# Nanobody substitutions at a surface of ParB

A phenylalanine on a helix, in a patch of nonpolar side chains bordered by polar loops, marks this site on the chromosome partitioning protein ParB from Enterobacterales. All structures and binding effects described here are computed predictions, and none comes from experiment.

Target sequence: MIKGDLISCQRYINKAKVLDKASRFKRFIVAVYPIVLRGKQYTVLMDGHHNYAAAKLVGAKPDYRPVGKKVLRILNAMPEKEREAHFINNITDSHYYFVETGEVVEDLVLPDTSHPLAVHVNNQWVLGHG

Starting nanobody: QLQLVESGGGLVQAGGSLRLSCTASGRVSAMGWFRQGPGKEREFVASINSLLGSIYYADSVKGRFTISRDNAKNTLYLQMNSLKSEDTAVYYCAKGRLFFIELTEDSEDDVSVWGKGTRVTVSS

Here is the predicted structure of the unmutated complex.
Amino acid sequence: MIKGDLISCQRYINKAKVLDKASRFKRFIVAVYPIVLRGKQYTVLMDGHHNYAAAKLVGAKPDYRPVGKKVLRILNAMPEKEREAHFINNITDSHYYFVETGEVVEDLVLPDTSHPLAVHVNNQWVLGHG
Amino acid sequence: QLQLVESGGGLVQAGGSLRLSCTASGRVSAMGWFRQGPGKEREFVASINSLLGSIYYADSVKGRFTISRDNAKNTLYLQMNSLKSEDTAVYYCAKGRLFFIELTEDSEDDVSVWGKGTRVTVSS
Repeated sequence: MIKGDLISCQRYINKAKVLDKASRFKRFIVAVYPIVLRGKQYTVLMDGHHNYAAAKLVGAKPDYRPVGKKVLRILNAMPEKEREAHFINNITDSHYYFVETGEVVEDLVLPDTSHPLAVHVNNQWVLGHG
Repeated sequence: QLQLVESGGGLVQAGGSLRLSCTASGRVSAMGWFRQGPGKEREFVASINSLLGSIYYADSVKGRFTISRDNAKNTLYLQMNSLKSEDTAVYYCAKGRLFFIELTEDSEDDVSVWGKGTRVTVSS
């Protein structure tokens, strides 16, 4: 189920794979995970980026599903702060973006340098403050 | 930008052993090994997701190869025992795009960073 904006931190798509899927299939399964990040509700696109793109090409609605049971159990068992840190701090390829518009989710950019008096927990060593 | 640096390749006689290493320049959870033999497509060998506790092996290497990770050193290892001529290949370290990915045979599109590869030659 989608709660809040759909976001992703994977911009990579294989265009040939998207076109092949769009020509061959009628259902496009997309795996998602609803989560609160920095105080705001989002839904993260976890798998099926090519299926999502193919659905958009043919004007079909993606079939949204939860992530697989193993991943869901591991993620849900984490303390909330630890889980959030994984979603925010393990972004190596791109910043989070709104899937519908492609725009960067500015509230989730690392480090958070938009507040002049704030030190983001992950970068507190840079400024030397408590 | 994340970098992956492989080492440990070389020439070894059939039945022998080698240990490959891959050092990541940053912290990653989803890592694996792929290989490309002469005239062949690149194929999955083994993967680990240290957060999820997942380990996978290709059928062709089960029981002979062991993947492991030293998280303190950001280093991935592949211990290769009972080597066969069929194991001759360039071995590539790989990083999954997202921290929750489990790399498998169908996962090349899920790899966001490749190492440059290290050559393993198994002689008879």

Numbering is sequential along each chain and follows no antibody scheme. In the starting model, binder Leu51, Leu52, Phe99 and Phe100 cover the nonpolar patch, which includes target Phe87, while binder Arg97, Leu98 and Asp109 meet the target loop from Cys9 to Asn14. Each round modifies the running best and is compared with it.

## 1. S54Y and D109W

S54Y replaces a serine that hydrogen-bonds to target Lys70. D109W replaces an aspartate that hydrogen-bonds to target Tyr12, lies against Tyr12 and Asn14, and forms a salt bridge with Lys17. The variant is a poorer predicted binder, so the starting design stays. It cannot be placed reliably on the target. Trading small polar groups for bulky rings plausibly hurts, but either substitution could be responsible.

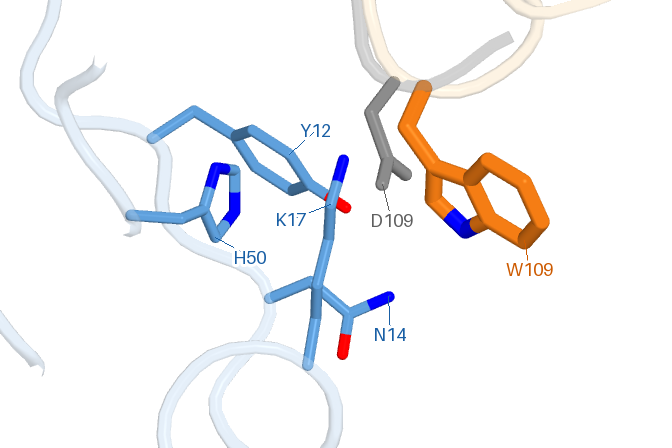
D109W is overlaid on the earlier pose, with the old side chain gray, the new one orange, and target Tyr12, Asn14, Lys17 and His50 blue. Here and below, any dashes link polar atoms that lie close in one sampled model; the discussion ignores those that don't recur across predictions.

## 2. L52F and F100Y

L52F enlarges a leucine touching target Val71 and Ile74, and F100Y adds a hydroxyl to the ring resting on target Met46. The pair gives a poorer predicted binder and is dropped. Binder Phe52 adds contact with target Leu75 and a backbone hydrogen bond to Lys70, while binder Tyr100 stays on Met46. However, the pose shifts and binder Arg97 leaves target Tyr12, which may outweigh the local gains.

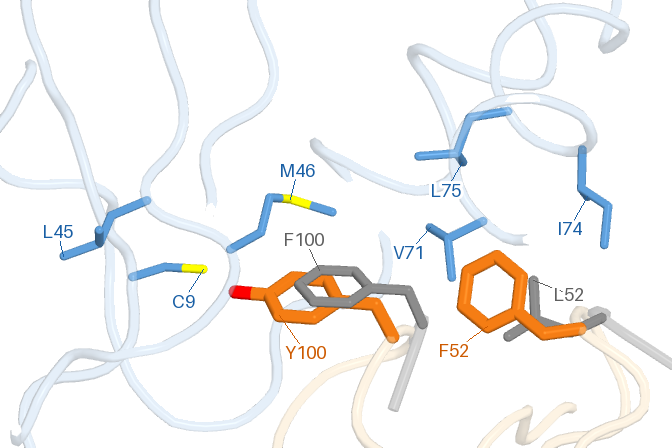
L52F and F100Y are shown with target Met46, Val71, Ile74 and Leu75.

## 3. R97N and L98N

R97N replaces an arginine lying against target Gln10 and Tyr12, and L98N a leucine touching target Cys9. The result is a better predicted binder and becomes the running best.

In a shifted pose, binder Asn97 contacts target Gln10, Thr92 and Asp93 and hydrogen-bonds to the Asp93 backbone. Binder Asn98 hydrogen-bonds to target Gln10 and Asn90. New bonds also join the binder's Phe99 backbone to target Asn90 and binder Asp110 to target Gln10, although binder Asp109 loses its bond to target Tyr12. Short amides, which both donate and accept hydrogen bonds, appear to suit these polar loops, but the credit belongs to the pair.

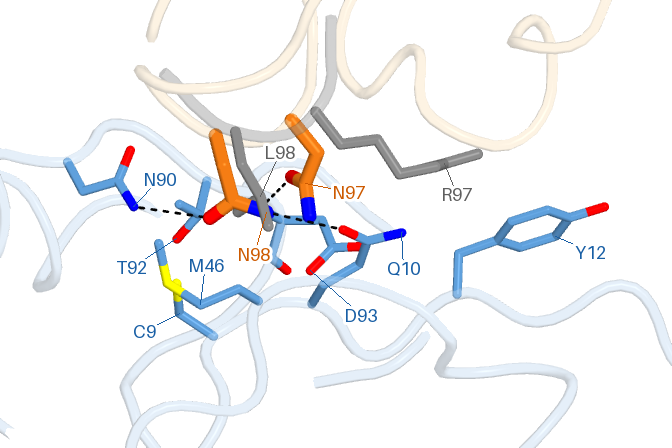
R97N and L98N appear among target Cys9, Gln10, Tyr12, Asn90, Thr92 and Asp93.

## 4. V28I

V28I adds a methyl group to a valine that grazes target Ile91. This makes a poorer predicted binder, and valine is retained. The isoleucine has no persistent target contact, and so small a change in contacts does not explain the result.

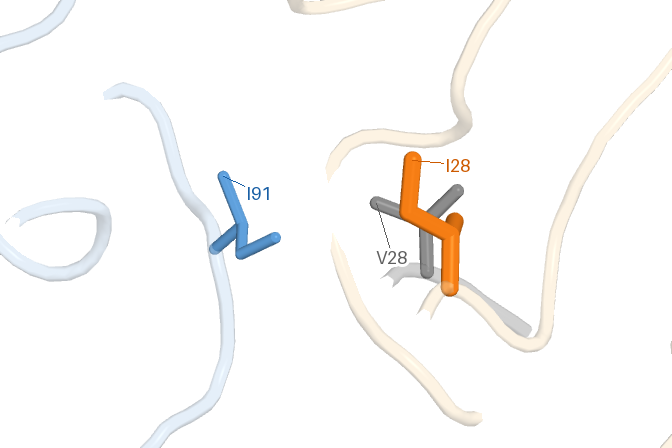
V28I is shown with target Ile91.

## 5. D109K

D109K reverses the charge of the aspartate that rests against target Tyr12 and Asn14 and pairs with Lys17. The variant is a far poorer predicted binder and is discarded. The new lysine only brushes target Lys17, and the pose moves. Some contacts form elsewhere, but binder Asn97 loses target Gln10 and the Asp93 backbone bond, and binder Lys95 no longer lies against target Ile91. The likely cause is a salt bridge exchanged for repulsion between like charges.

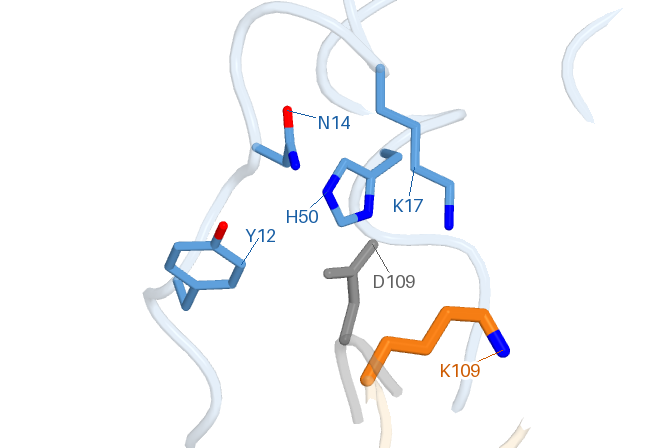
D109K is shown beside target Tyr12, Asn14, Lys17 and His50.

## 6. N97F and F99L

N97F replaces the asparagine bonded to the target's Asp93 backbone. F99L shrinks the residue seated against target Leu75, His86, Phe87 and Asn90. Together they yield a far poorer predicted binder, leaving the running best unchanged. No dependable binding arrangement emerges. Phenylalanine has no side-chain amide to bond with, and leucine offers less surface than a ring, so both substitutions may contribute.

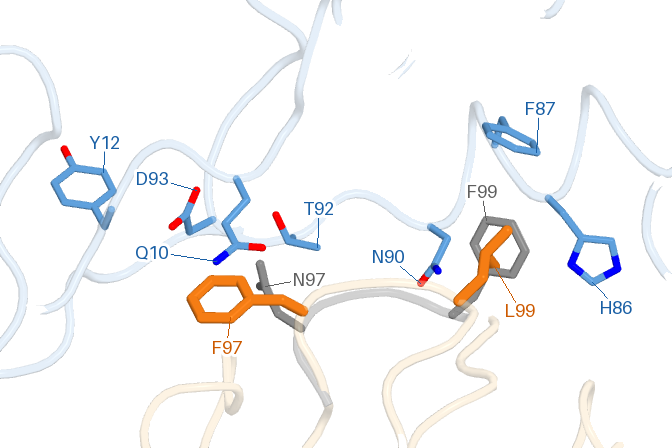
N97F and F99L appear with target Gln10, His86, Phe87, Asn90, Thr92 and Asp93.

## 7. L52E and F99M

L52E puts a charge where leucine touches target Ile74, and F99M puts a flexible chain where the ring meets target Leu75, His86, Phe87 and Asn90. This variant is a far poorer predicted binder and is set aside. Its position on the target is uncertain. A carboxylate is costly to bury against nonpolar residues, and methionine may fill the ring's space badly, but the effects cannot be separated.

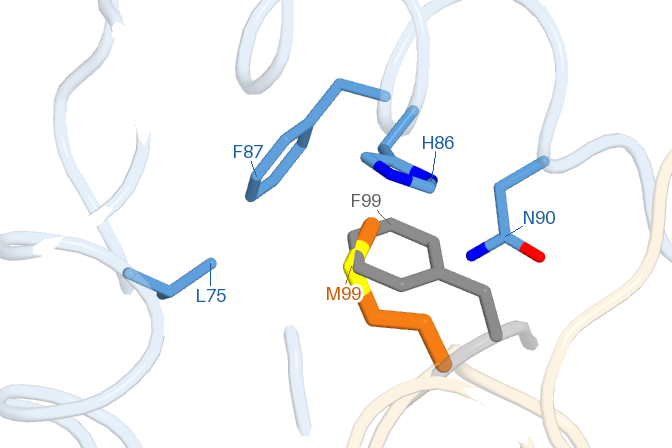
F99M is shown with target Leu75, His86, Phe87 and Asn90.

## 8. F99P and D109K

F99P replaces the same phenylalanine, whose backbone also bonds to target Asn90, while D109K removes the acidic partner of target Lys17. A poorer predicted binder results, and neither is kept. The nanobody adopts a different pose, with its Pro99 against target Cys9 and its Lys109 making no lasting contact. The penalty is smaller than for D109K alone, but with the pose changed, this is no evidence that proline suits the original site.

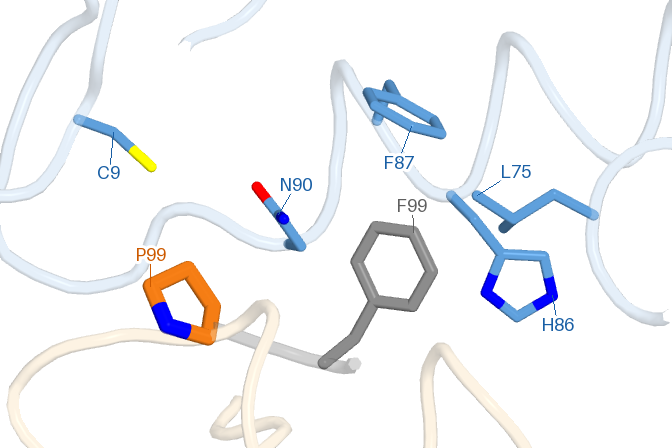
F99P is shown with target Cys9, Leu75, His86, Phe87 and Asn90.

## 9. L52P and N97S

L52P replaces the leucine on target Ile74, and N97S shortens the asparagine that meets target Gln10, Thr92 and Asp93. The combination is a far poorer predicted binder and goes no further. The model gives no trustworthy placement. Proline may distort the binder loop, or serine may be too short to reach the target backbone.

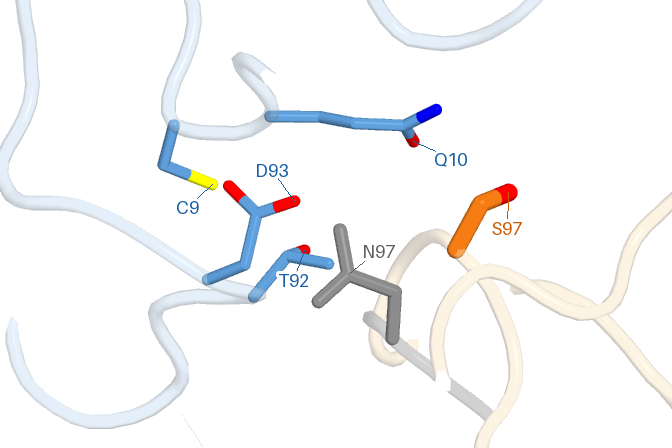
N97S appears beside target Cys9, Gln10, Thr92 and Asp93.

## 10. I101S

I101S exchanges an isoleucine that has no stable target contact for a small polar residue. The variant is a better predicted binder and takes over as the running best. The serine has no stable contact either, but binder Asp109 now also lies against target His50. The benefit may be indirect, through the shape of the binder loop, though the contacts do not establish this.

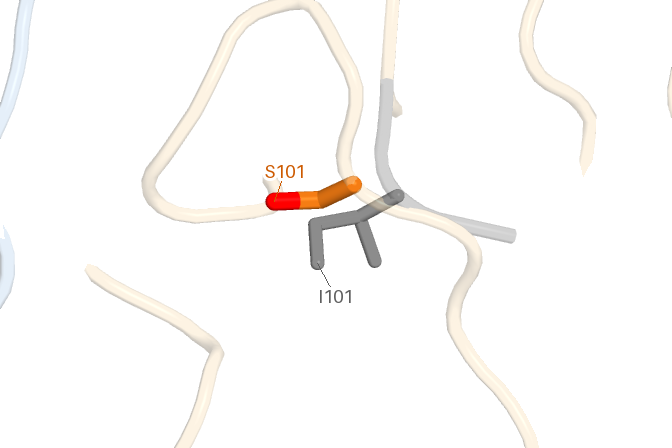
I101S is shown with no target residue close enough to be drawn.

## 11. R27H and F100M

R27H changes an arginine that skims target Leu117 and His120, and F100M replaces the ring on target Met46. They produce a far poorer predicted binder, so the round 10 design stays. Binder His27 grazes target His86, and binder Met100 spreads across target Met46, Val71, Ile74 and Leu75. As the pose shifts, binder Asn98 trades its bonds with target Gln10 and Asn90 for one to the Met46 backbone, and binder Asn97 loses its bond to target Asp93. Wider nonpolar contact apparently fails to compensate for the disrupted polar network.

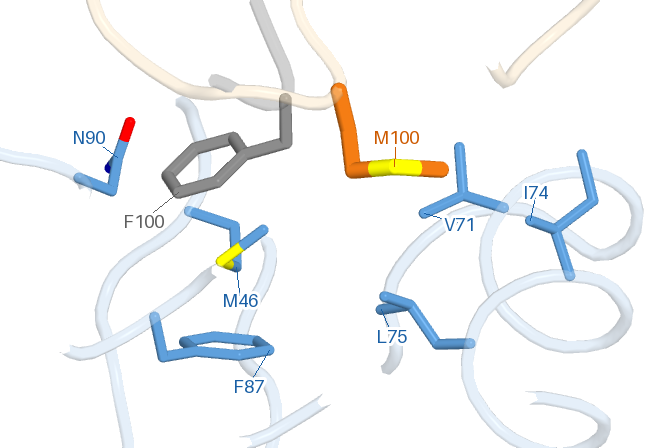
F100M is shown among target Met46, Val71, Ile74, Leu75, Phe87 and Asn90.

## 12. R27H and E102D

R27H again replaces the arginine near target Leu117 and His120, while E102D shortens a glutamate in marginal contact with target Val71. The variant is a far poorer predicted binder and is not retained. Binder His27 just reaches target Asn122, binder Asp102 holds no contact, and a pose shift takes binder Asp109 off target His50. These modest changes leave the large penalty unexplained. R27H is common to this round and the previous one, but is never tested alone.

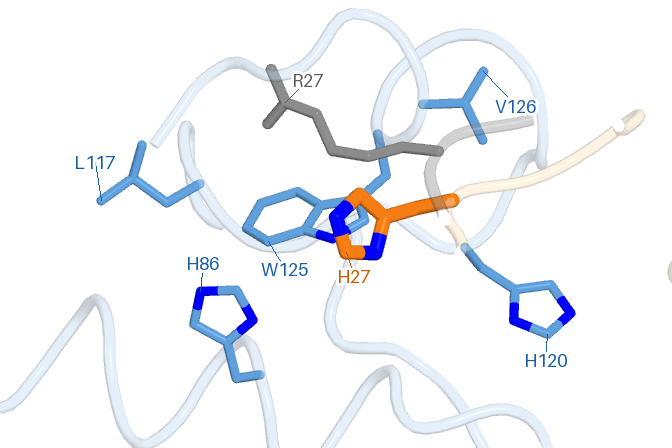
R27H is shown with target His86, Leu117, His120, Trp125 and Val126.

## 13. N97R and N98S

N97R restores arginine where asparagine bonds to the target's Asp93 backbone, and N98S shortens the residue bonded to target Gln10 and Asn90. This is a poorer predicted binder, and the running best holds. Binder Arg97 touches target Gln10 and Thr92 but not Asp93, and binder Ser98 bonds only to Asn90. Binder Asp109 regains its bond to target Tyr12 but loses the Lys17 salt bridge. Binder Leu52 also leaves target Ile74, and binder Lys95 loses a bond to the target's Ile91 backbone, suggesting a looser fit overall.

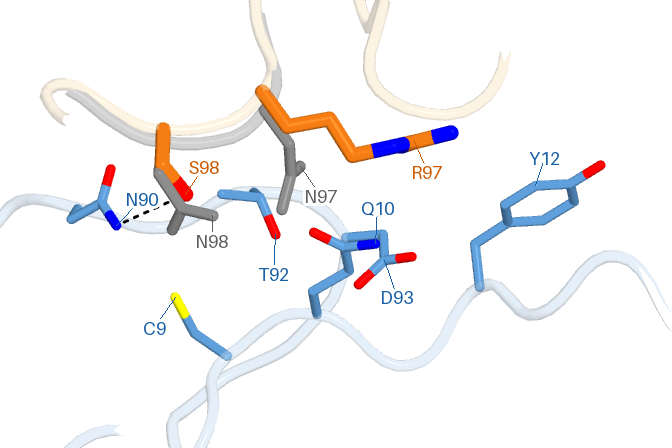
N97R and N98S appear with target Gln10, Tyr12, Asn90, Thr92 and Asp93.

## 14. N98S and D106N

N98S again replaces the asparagine bonded to target Gln10 and Asn90, and D106N neutralizes an aspartate at the fringe of target Lys17. The pair makes a better predicted binder and becomes the running best. Binder Ser98 keeps the bond to target Asn90, binder Asn106 still only brushes Lys17, and binder Phe100 gains contact with target Phe87. That added aromatic packing may help, although neither substitution is isolated. Since serine is tolerated here, N97R is the likelier liability in round 13.

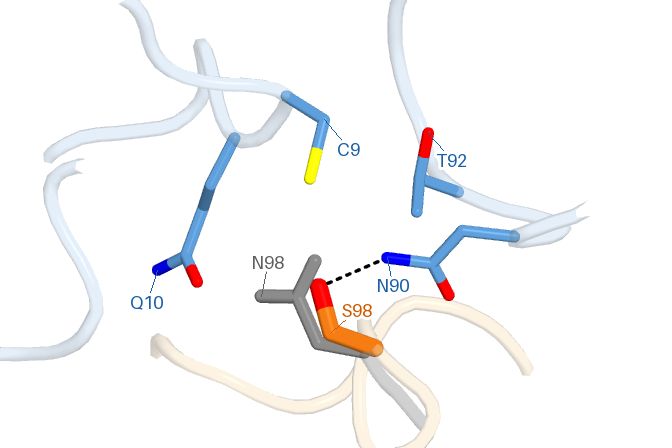
N98S is shown beside target Cys9, Gln10, Asn90 and Thr92.

## 15. N106Y

N106Y introduces a large ring where asparagine lightly touches target Lys17. The substitution gives a far poorer predicted binder, so asparagine stays. No reliable complex is modelled. Tyrosine may crowd the target or reshape the binder loop at a position that accommodates the smaller aspartate and asparagine.

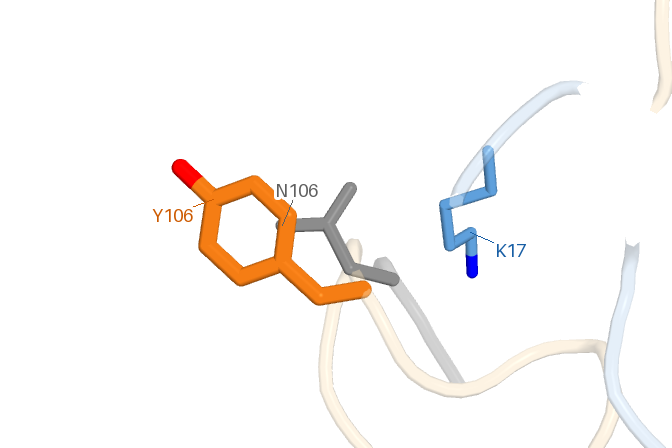
N106Y is shown with target Lys17.

## 16. F99R and F100Y

F99R places a charge where phenylalanine meets target Leu75, His86, Phe87 and Asn90, and F100Y adds a hydroxyl to the ring on target Met46 and Phe87. The outcome is a far poorer predicted binder, and both are dropped. The variant's placement is unresolved. Both substitutions bring polar groups to a largely nonpolar surface, which probably offers little in return for the water they must shed.

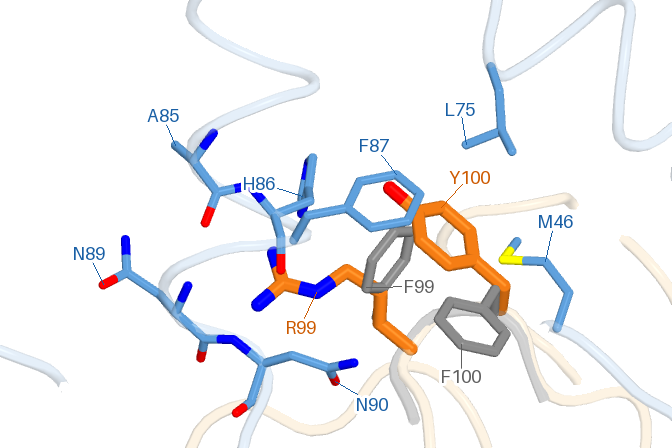
F99R and F100Y are overlaid on the earlier pose near target Met46, Leu75, His86, Phe87 and Asn90.

## 17. F100A and D109L

F100A removes the ring on target Met46 and Phe87. D109L replaces the aspartate that touches target Tyr12, Asn14 and His50 and pairs with Lys17. The variant is a far poorer predicted binder, and the running best is unchanged. It finds no convincing position on the target. Alanine probably leaves a gap and leucine cannot form a salt bridge, but their shares of the loss are unknown.

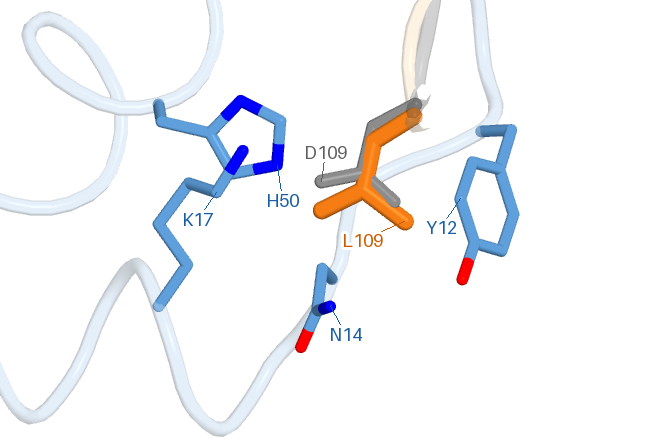
D109L is overlaid on the earlier pose beside target Tyr12, Asn14, Lys17 and His50.

## The overall best design

The round 14 design is the overall best and a far better predicted binder than the start, with a confidently modelled interface. It carries R97N, L98S, I101S and D106N.

Final sequence: QLQLVESGGGLVQAGGSLRLSCTASGRVSAMGWFRQGPGKEREFVASINSLLGSIYYADSVKGRFTISRDNAKNTLYLQMNSLKSEDTAVYYCAKGNSFFSELTENSEDDVSVWGKGTRVTVSS

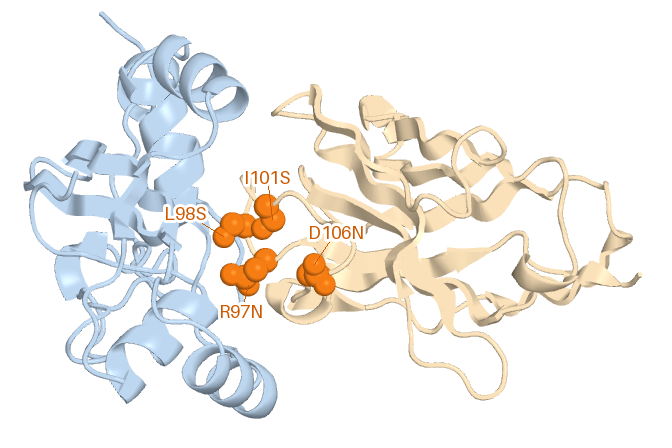
The whole final complex is shown with the target pale blue, the binder pale orange, and side chains that differ from the start as orange spheres.

## What the target favors

On the nonpolar patch, the predictions favor keeping the binder's hydrophobic residues. Phe99 sits against target Leu75, His86, Phe87 and Asn90, and Phe100 against target Met46 and Phe87. Binder Leu52 covers target Val71 and Ile74, and the unvaried Leu51 covers target Met78 and His86. The evidence for positions 52, 99 and 100 comes entirely from paired substitutions.

At the loops, the predictions favor short polar side chains: asparagine at binder position 97, which in the final model bonds to the backbones of target Cys9 and Asp93, and serine or asparagine at 98 for target Asn90. Binder Asp109 supplies the negative charge for target Lys17. Supporting hydrogen bonds link the binder's Gly53 backbone to target Lys70, its Lys95 to the target's Ile91 backbone, and its Asp110 to target Gln10, despite the nearby like charge of target Asp47. At the binder's margins, valine at 28, serine at 101 and a compact residue at 106 are preferred.

The predictions argue against a positive charge at binder position 109 and a bulky ring at 106. Less directly, they disfavor replacing Asn97 or either interface phenylalanine, and putting a charge or proline at 52. Extra nonpolar contact is not expected to help when it shifts the nanobody away from its contacts with the target's loops.